# Reading an antibody interface on a VbhA antitoxin domain

The target is an antitoxin VbhA domain-containing protein from Sphingobium. Its binding site spans helices and adjoining loops, mixing charged side chains with hydrophobic ones.

Target sequence: MSMSDPMKFASQASEMSDREIFDSIHAVGSGENDRDFNTAIFDEAQLRGMLSASEVDAIMASDRSAD

Starting antibody Fv: VH: EVQLVQSGAEVKKPGSSVKVSCKASGGSFSVEVLSWVRQAPGQGLEWMGGIIPLFGSANYAQKFQGRVTITADESTSTAYMELSSLRSEDTAVYYCARRENDGGKKSGSWGQGTLVTVSS VL: NFMLTQPHSVSESPGKTVTISCTRSSGDIRIAGAYWYQQRPGSAPTTVIYRNSNLLSGVPDRFSGSIDSSSNSASLTISGLKTEDEADYYCQSIDTSLRVYVFGGGTKLTVL

Co-folded model of the target and the binder:
């Protein structure tokens, strides 16, 4: 049984290009991606200095509103 | 393979401002974080702030908040760092640096450095 | 806010192995990651390690990076030391909540 895999998504995100991370951030509102994948994208973006924690919170608040 | 070329050395008086440029060539200049780092004579490296050119938003170390402004011009692939209210303690070499992950290769480029001397 | 602590200096003979430590005062360094830079006298820094253990292209494979979670530290290890490795070495990590980077104080490596 495959684990639901925050570590798999974290490893995947760490190998994505800066452009792919950027594009994935802007796709979050679509609702098309796995929530654990989106979490890994936001975590990686923060590690790259692309987003602060407050910016992530703002995006996530907007996404919940659109639901 | 991204080359970062900085503007030339500057001599400034206390209380004035300096603006250093950093032109990127040989790669993209959009979503990659570009940082400004300084080094006073005989001292270590000190991170000042960084910017994502496409967003145009910058973050700064607390020590420099209110005195530093970092900007980028995508059309010329050039970043700028302006430090105001200069003091003798601001005498340092100022570097731009950037990290890149293109999906297969990771890189880190540094400019050649810009000496800013603040003296009366 | 956190600090990165490095030894002020280390020395070792050619052909031997040296390890330079970088201890993070708060926040998990394994998660935040660590970068390593080399600066020879009179030169701009160059990047050696992109986050934890990723060696940059053109850097000799005798350089390696690692993380020790129990001590909350990163290490740069250089085996087969050469005189050209004599330089200052800096670690760097991020405060993700503020999007702020911090350098360690630097370590002078002398190859005797």
């Amino acid at each position: 049984m495959s684990m639901s895999d925050p570590m798999k998504f974290a490893s995947q995100a760490s190998e994505m290009s800066d452009r792919e991370i950027f594009d994935s951030i802007h796709a979050v509102g679509s609702g098309e991606n796995d929530r654990d994948f989106n979490t890994a994208i936001f975590d990686e973006a923060q590690l790259r200095g692309m987003l602060s924690a407050s910016e992530v919170d703002a995006i996530m608040a907007s996404d919940r509103s659109a639901d | 393979e991204v080359q970062l070329v900085q503007s030339g050395a500057e001599v400034k008086k206390p209380g004035s401002s300096v603006k250093v440029s950093c032109k990127a060539s040989g790669g993209s200049f959009s979503v990659e974080v570009l940082s400004w780092v300084r080094q006073a004579p005989g001292q270590g490296l000190e991170w000042m702030g960084g910017i994502i050119p496409l967003f145009g938003s910058a973050n700064y170390a607390q020590k420099f908040q209110g005195r530093v402004t970092i900007t980028a011009d995508e059309s010329t692939s050039t970043a700028y760092m302006e430090l105001s209210s200069l003091r003798s303690e601001d005498t340092a070499v100022y570097y731009c640096a950037r990290r890149e992950n293109d999906g297969g290769k990771k890189s880190g480029s540094w400019g050649q450095g810009t000496l800013v001397t603040v003296s009366s | 806010n956190f600090m990165l602590t490095q030894p002020h200096s280390v020395s070792e003979s050619p052909g031997k192995t040296v390890t330079i430590s970088c201890t993070r005062s708060s926040g998990d360094i394994r998660i935040a990651g660590a970068y390593w830079y080399q600066q020879r006298p009179g030169s701009a820094p160059t990047t050696v390690i992109y986050r934890n253990s990723n060696l940059l292209s053109g850097v000799p494979d005798r350089f390696s990076g690692s993380i020790d979670s129990s001590s909350n530290s990163a290490s740069l290890t250089i085996s087969g030391l050469k005189t050209e490795d004599e330089a200052d070495y800096y670690c760097q990590s991020i405060d993700t909540s503020l999007r702020v980077y911090v350098f360690g104080g630097g370590t002078k490596l002398t190859v005797l």

All structures and outcomes here are a model's predictions, and real binding may differ. Residues are numbered sequentially along each chain, rather than by an antibody convention. Each variant is built on the current lead, the best design so far, and compared with it.

## 1. Heavy Lys106His

Heavy Lys106, in CDR-H3, forms a salt bridge with target Glu15. What happens when histidine takes its place?

Predicted affinity falls, and the starting design remains the lead. His106 makes no steady target contact, although heavy Gly104 gains a backbone hydrogen bond to Glu15. Shorter and mostly uncharged, histidine probably cannot replace lysine's pairing with this acid.

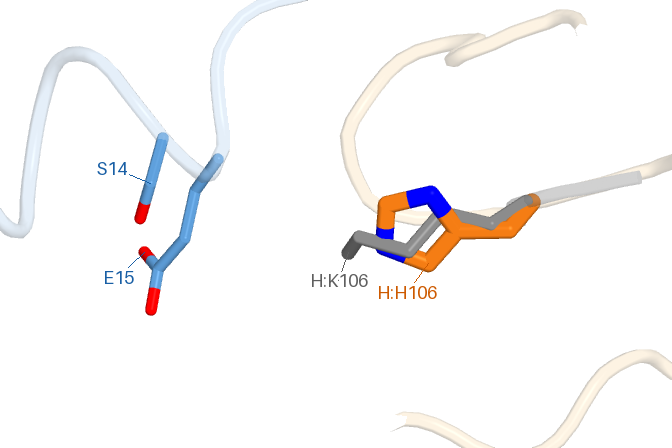
Heavy Lys106His near target Ser14 and Glu15, with the old side chain gray, the new one orange and target residues blue. These views use one predicted model apiece and draw its polar contacts as dashes; some don't hold up in repeat predictions, and the text doesn't count them.

## 2. Heavy Ile52Val

In CDR-H2, heavy Ile52 rests against target Met50. How does valine, one carbon smaller, compare?

It outperforms isoleucine in silico, and this variant becomes the current lead. Val52 still meets Met50, while heavy Val33 now reaches target Gly49 and Met50, and heavy Phe55 reaches target Leu51. The smaller side chain may let its neighbors settle against this target loop.

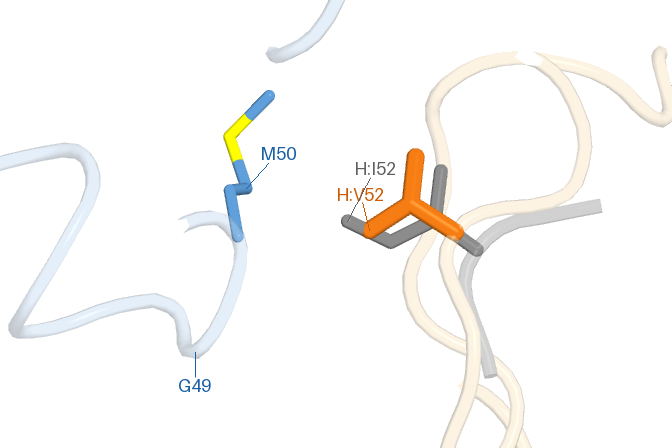
Heavy Ile52Val beside target Gly49 and Met50.

## 3. Heavy Glu100Asn

Heavy Glu100, in CDR-H3, only grazes target Asp18. What comes of putting neutral asparagine near that acid?

The variant is expected to be a weaker binder, so glutamate stays. Asn100 is just as marginal to the interface, and the contacts do not explain the decline.

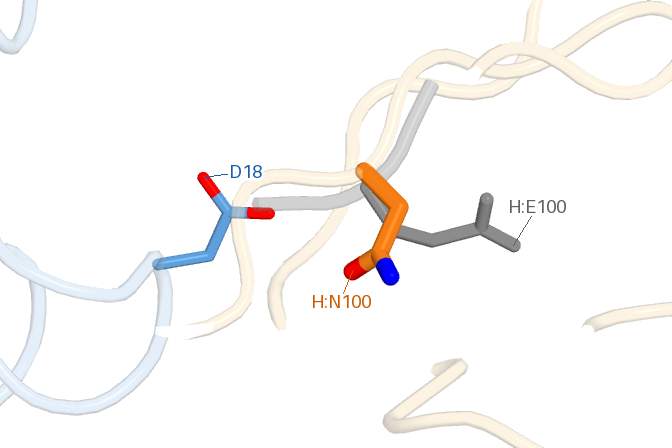
Heavy Glu100Asn with target Asp18.

## 4. Light Arg51Tyr

Light Arg51, in CDR-L2, forms a salt bridge with target Glu44 and leans on Leu47, but lies near the target's positive Arg48. How does tyrosine fare here?

Predicted affinity is about level, and the lead keeps arginine. Tyr51 only brushes Leu47. Losing an attraction and a repulsion together may leave little net change.

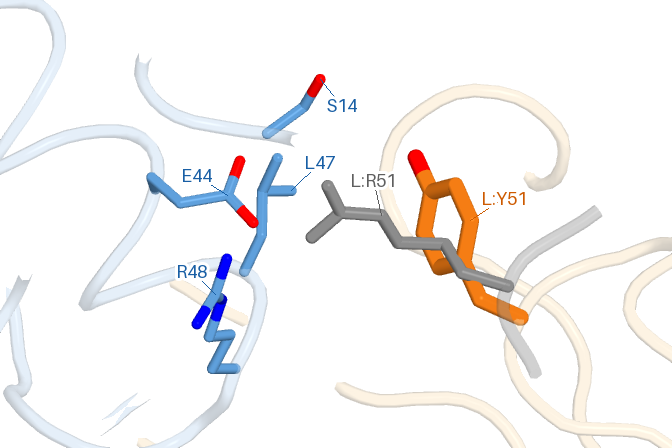
Light Arg51Tyr among target Ser14, Glu44, Leu47 and Arg48.

## 5. Heavy Leu54Gly

Heavy Leu54, in CDR-H2, lies against target Phe22. What follows when glycine removes that side chain altogether?

Predicted affinity rises, and the substitution joins Val52 in the current lead. Gly54 hardly meets Phe22, and heavy Val33 loses target Gly49, but heavy Phe55 now reaches target Ile25. Extra room or backbone freedom may seat that aromatic ring better on the helix, outweighing the lost contacts.

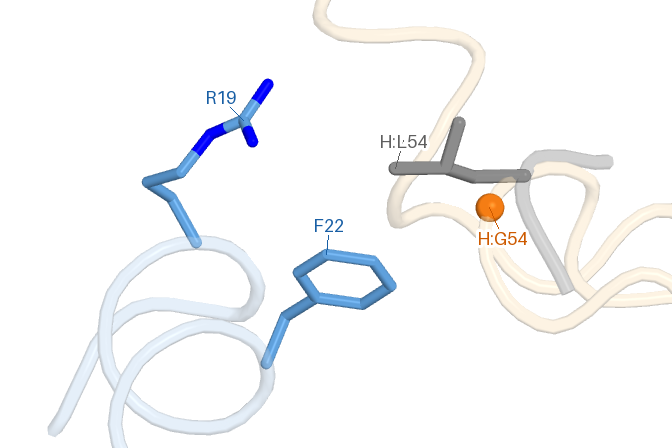
Heavy Leu54Gly beside target Arg19 and Phe22.

## 6. Heavy Arg99Tyr

Heavy Arg99, in CDR-H3, makes only glancing contact with target Asp18. Does exchanging its charge for a tyrosine ring matter?

The two designs perform alike in silico, so arginine remains. Tyr99 also stays at the fringe of Asp18, suggesting that these opposite charges were contributing little as a pair.

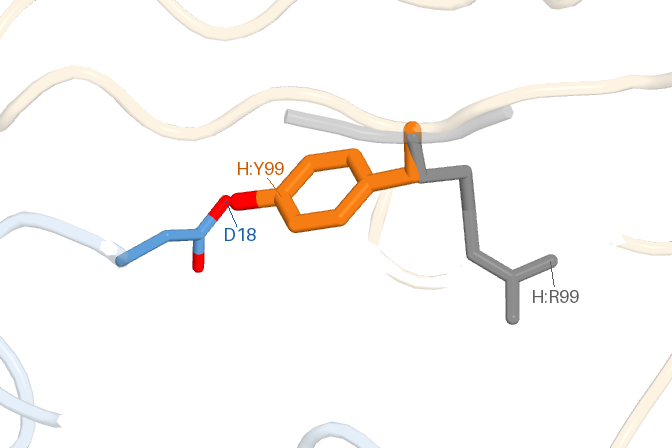
Heavy Arg99Tyr with target Asp18.

## 7. Light Arg99Asn

Light Arg99, in CDR-L3, lies along the target loop from Gly49 to Ser52, hydrogen bonds to the Met50 backbone and forms a salt bridge with target Glu55. What does the shorter asparagine do?

Expected binding holds about steady, and the lead is unchanged. Asn99 keeps contact with Gly49, Leu51 and Ser52 but makes neither polar link. The salt bridge therefore seems dispensable while the loop stays covered.

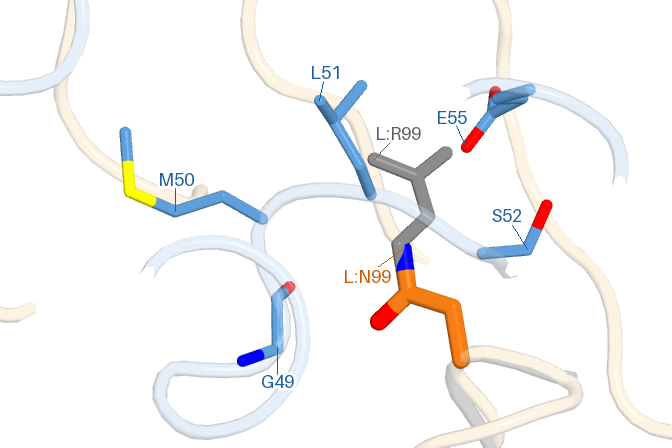
Light Arg99Asn with target Gly49 through Ser52 and Glu55.

## 8. Heavy Asn101Trp

Heavy Asn101, in CDR-H3, hydrogen bonds to target Asp18 through its own backbone. How does the interface respond to tryptophan?

The variant underperforms in silico and is set aside. Trp101 keeps those bonds, adds others to the backbone of target Glu15 and Met16, and touches both residues along with Ser17 and Arg48. Covering this polar patch with a bulky ring may cost more in lost hydration than the added contacts repay.

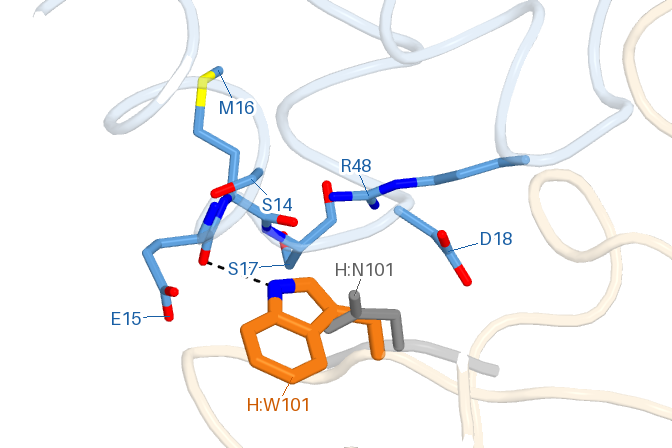
Heavy Asn101Trp with target Ser14 through Asp18 and Arg48.

## 9. Heavy Asn101His

With heavy Asn101 still bonded to target Asp18, what about histidine, a smaller and more polar ring?

Predicted affinity scarcely moves, and asparagine stays. His101 preserves the Asp18 bonds, hydrogen bonds to the backbone of target Ser14 and touches Glu15 and Arg48. This position appears to work through its backbone, tolerating a modest polar side chain.

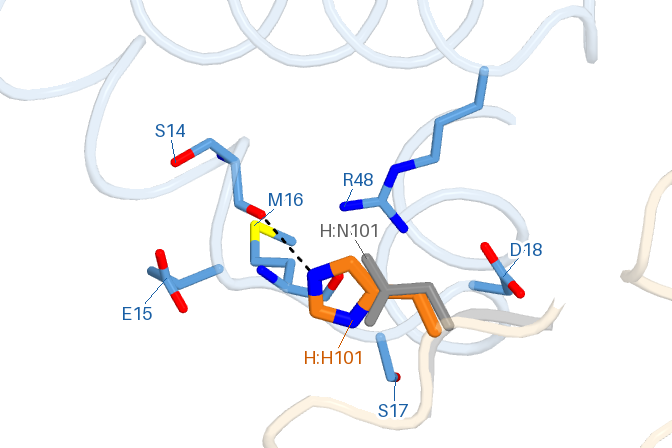
Heavy Asn101His with target Ser14 through Asp18 and Arg48.

## 10. Heavy Asp102Thr

Next along CDR-H3, heavy Asp102 skims target Ser17. What is the effect of uncharged threonine?

The variant is expected to bind about as well as the lead and is not carried forward. Thr102 is similarly peripheral to Ser17, so neither side chain seems to contribute much directly.

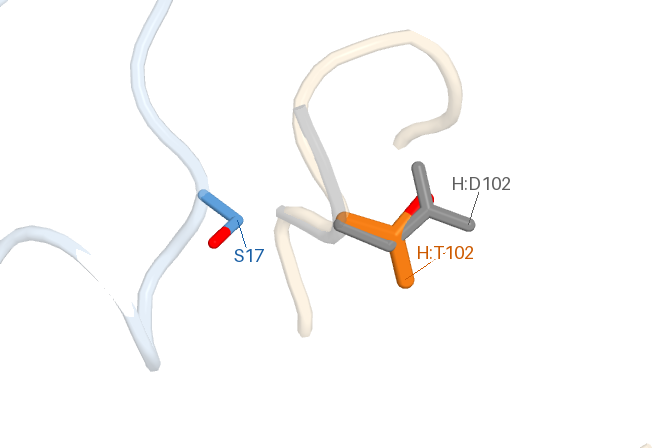
Heavy Asp102Thr near target Ser17.

## 11. Light Tyr101Phe

Light Tyr101, in CDR-L3, hydrogen bonds to the backbone of target Arg48. What happens with phenylalanine, which lacks the hydroxyl?

This variant is expected to be a stronger binder and becomes the current lead. Phe101 rests on target Gly49, while light Arg99 loses its hydrogen bond to target Met50. Glycine leaves the backbone exposed, and a plain ring may fit there better than one whose hydroxyl must shed water and find a partner.

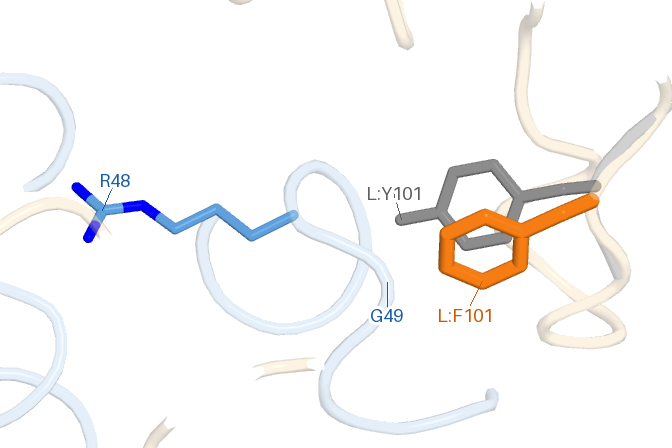
Light Tyr101Phe beside target Arg48 and Gly49.

## 12. Heavy Glu100Asn

Heavy Glu100 still only grazes target Asp18. How does asparagine fare now that the lead carries heavy Gly54 and light Phe101?

This time predicted affinity is essentially unchanged, and glutamate is retained. Asn100 again makes little contact with Asp18. The contacts do not show why the result differs, but the substitution helps in neither setting.

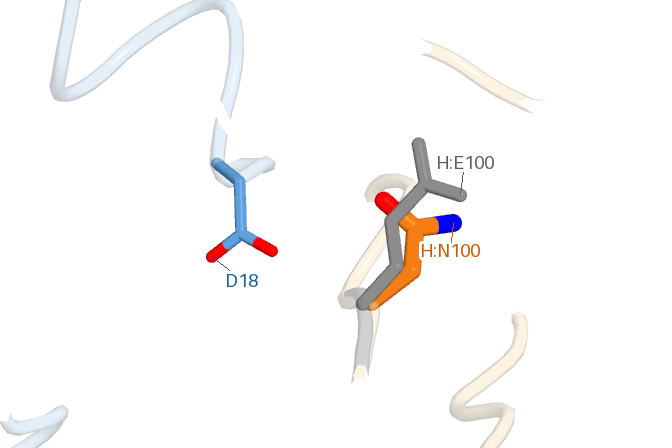
Heavy Glu100Asn near target Asp18.

## 13. Light Arg99Tyr

Light Arg99 continues to cover target Gly49 through Ser52 and pair with Glu55. What does tyrosine make of this position?

Predicted affinity falls, so the lead keeps arginine. Tyr99 lies on target Gln46 and Leu47 instead, light Thr96 loses those same residues, and light Ser97 loses its backbone hydrogen bond to target Ala53. Since asparagine was tolerated without a salt bridge, disturbed seating of CDR-L3 is a likelier cause than the missing charge.

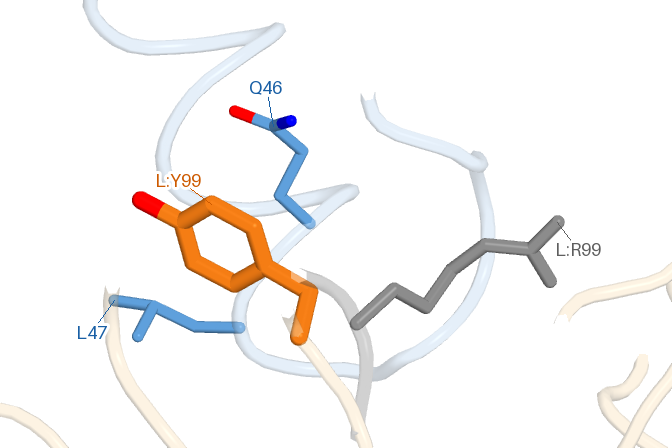
Light Arg99Tyr near target Gln46 and Leu47, with the old binder overlaid on the new pose.

## 14. Light Ile31Phe

In CDR-L1, light Ile31 sits against target Leu47. How does the larger phenylalanine compare?

It roughly matches the lead in silico, and isoleucine stays. Despite its size, Phe31 only brushes Leu47, which suggests that this particular hydrophobic contact carries little weight.

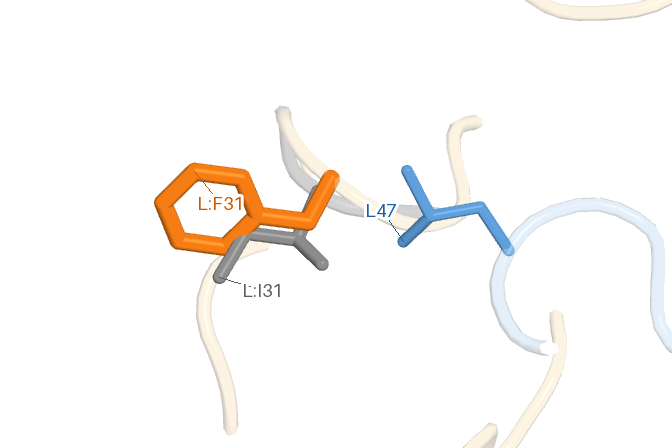
Light Ile31Phe beside target Leu47.

## 15. Light Ala32Pro

Its CDR-L1 neighbor, light Ala32, hardly reaches target Leu47. What changes with proline, whose ring constrains the backbone?

Expected binding is much the same, and alanine is kept. Pro32 does settle against Leu47. The loop seems to accommodate the ring, but closer contact here brings no clear benefit.

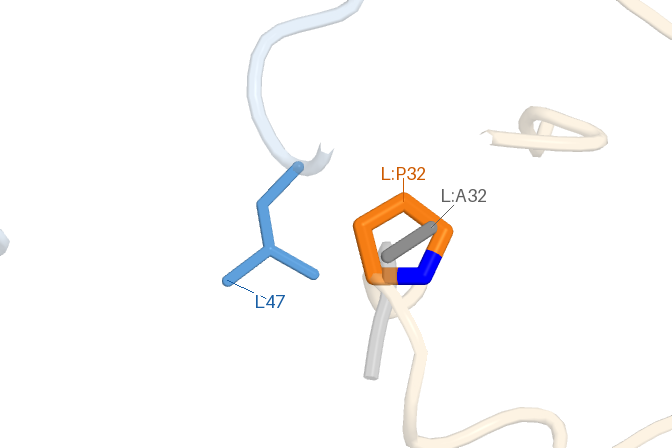
Light Ala32Pro beside target Leu47.

## 16. Heavy Asn101His

Heavy Asn101 retains its backbone hydrogen bonds to target Asp18. How does histidine perform with light Phe101 in place?

Predicted affinity again stays level, leaving the lead as it is. His101 keeps the Asp18 bonds and reaches target Ser14, Glu15 and Arg48 as before, supporting the idea that the additional contacts add little.

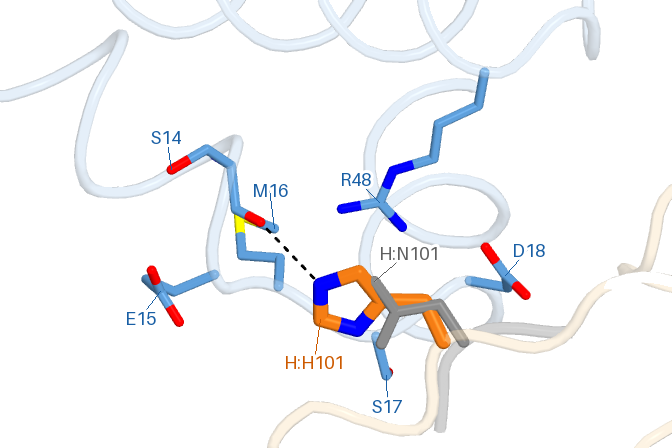
Heavy Asn101His among target Ser14 through Asp18 and Arg48.

## 17. Heavy Gly54Pro

Back in CDR-H2, heavy Gly54 has only slight contact with target Phe22. What does proline do here?

Predicted affinity falls sharply, and glycine stays. Pro54 presses against Phe22, but heavy Phe55 loses target Ile25, and heavy Ser28 loses its hydrogen bond to target Arg19. Phe55 reaches Ile25 with neither leucine nor proline next door, so the loop probably needs glycine's small size or flexibility, and proline's rigidity may compound the problem.

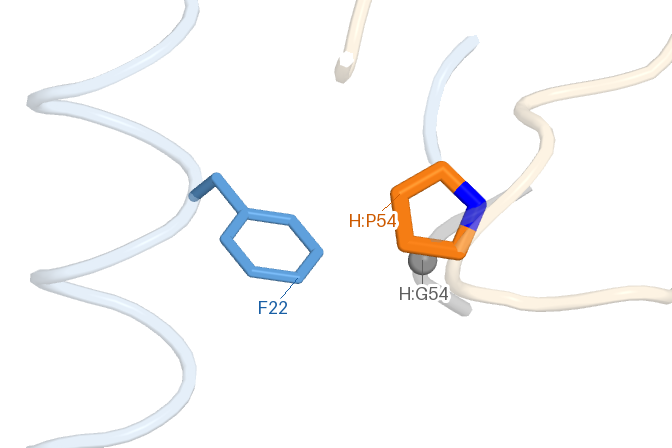
Heavy Gly54Pro beside target Phe22.

## 18. Light Arg51Tyr

Light Arg51 still pairs with target Glu44 while sitting near target Arg48. How does tyrosine fare in the current lead?

The variant is expected to bind about equally well and is not adopted. Tyr51 has no steady target contact, again consistent with arginine's attraction and repulsion roughly cancelling.

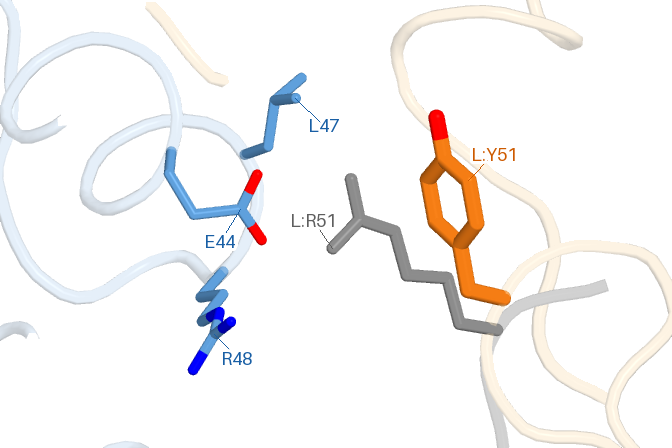
Light Arg51Tyr with target Glu44, Leu47 and Arg48.

## The resulting design and what the target wants

The best design overall: VH: EVQLVQSGAEVKKPGSSVKVSCKASGGSFSVEVLSWVRQAPGQGLEWMGGIVPGFGSANYAQKFQGRVTITADESTSTAYMELSSLRSEDTAVYYCARRENDGGKKSGSWGQGTLVTVSS VL: NFMLTQPHSVSESPGKTVTISCTRSSGDIRIAGAYWYQQRPGSAPTTVIYRNSNLLSGVPDRFSGSIDSSSNSASLTISGLKTEDEADYYCQSIDTSLRVFVFGGGTKLTVL

It carries heavy Ile52Val, heavy Leu54Gly and light Tyr101Phe. It is expected to be a far stronger binder than the start, with moderate confidence in the modelled interface.

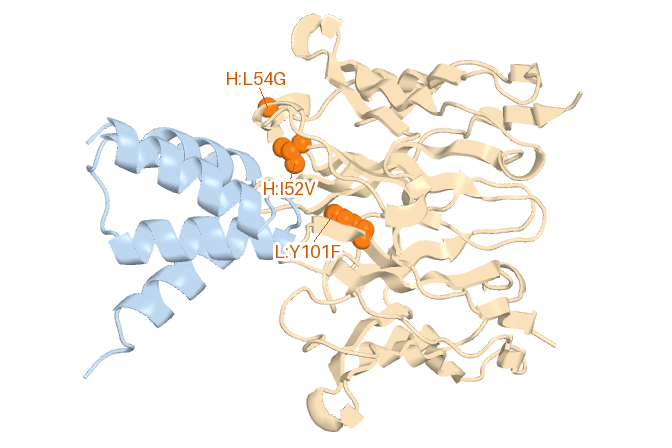
The final complex, with the target pale blue, the binder pale orange and side chains that differ from the start as orange spheres.

The predictions favor compact hydrophobic packing on two target surfaces. On the helix bearing Phe22, Ile25 and His26, they favor the aromatic heavy Phe55 with glycine before it, while heavy Val31 covers target Asp18, Arg19 and Phe22. On the target's Gly49 to Ser52 loop, they favor the small heavy Val52 against Met50 and the hydroxyl-free light Phe101 against Gly49. Heavy Val31 and Phe55 were never varied, so their importance is inferred from contacts.

Around these patches, the predictions favor lysine at heavy 106, which pairs with target Glu15 in the starting design, and asparagine or histidine at heavy 101, whose backbone holds target Asp18. Light 99 can be arginine or asparagine, both of which follow the target loop, and glutamate is the safer choice at heavy 100.

They weigh most heavily against proline at heavy 54, and also against tryptophan at heavy 101, histidine at heavy 106 and tyrosine at light 99. At this site, they favor trimming side chains at the hydrophobic patches over adding bulk to gain contacts.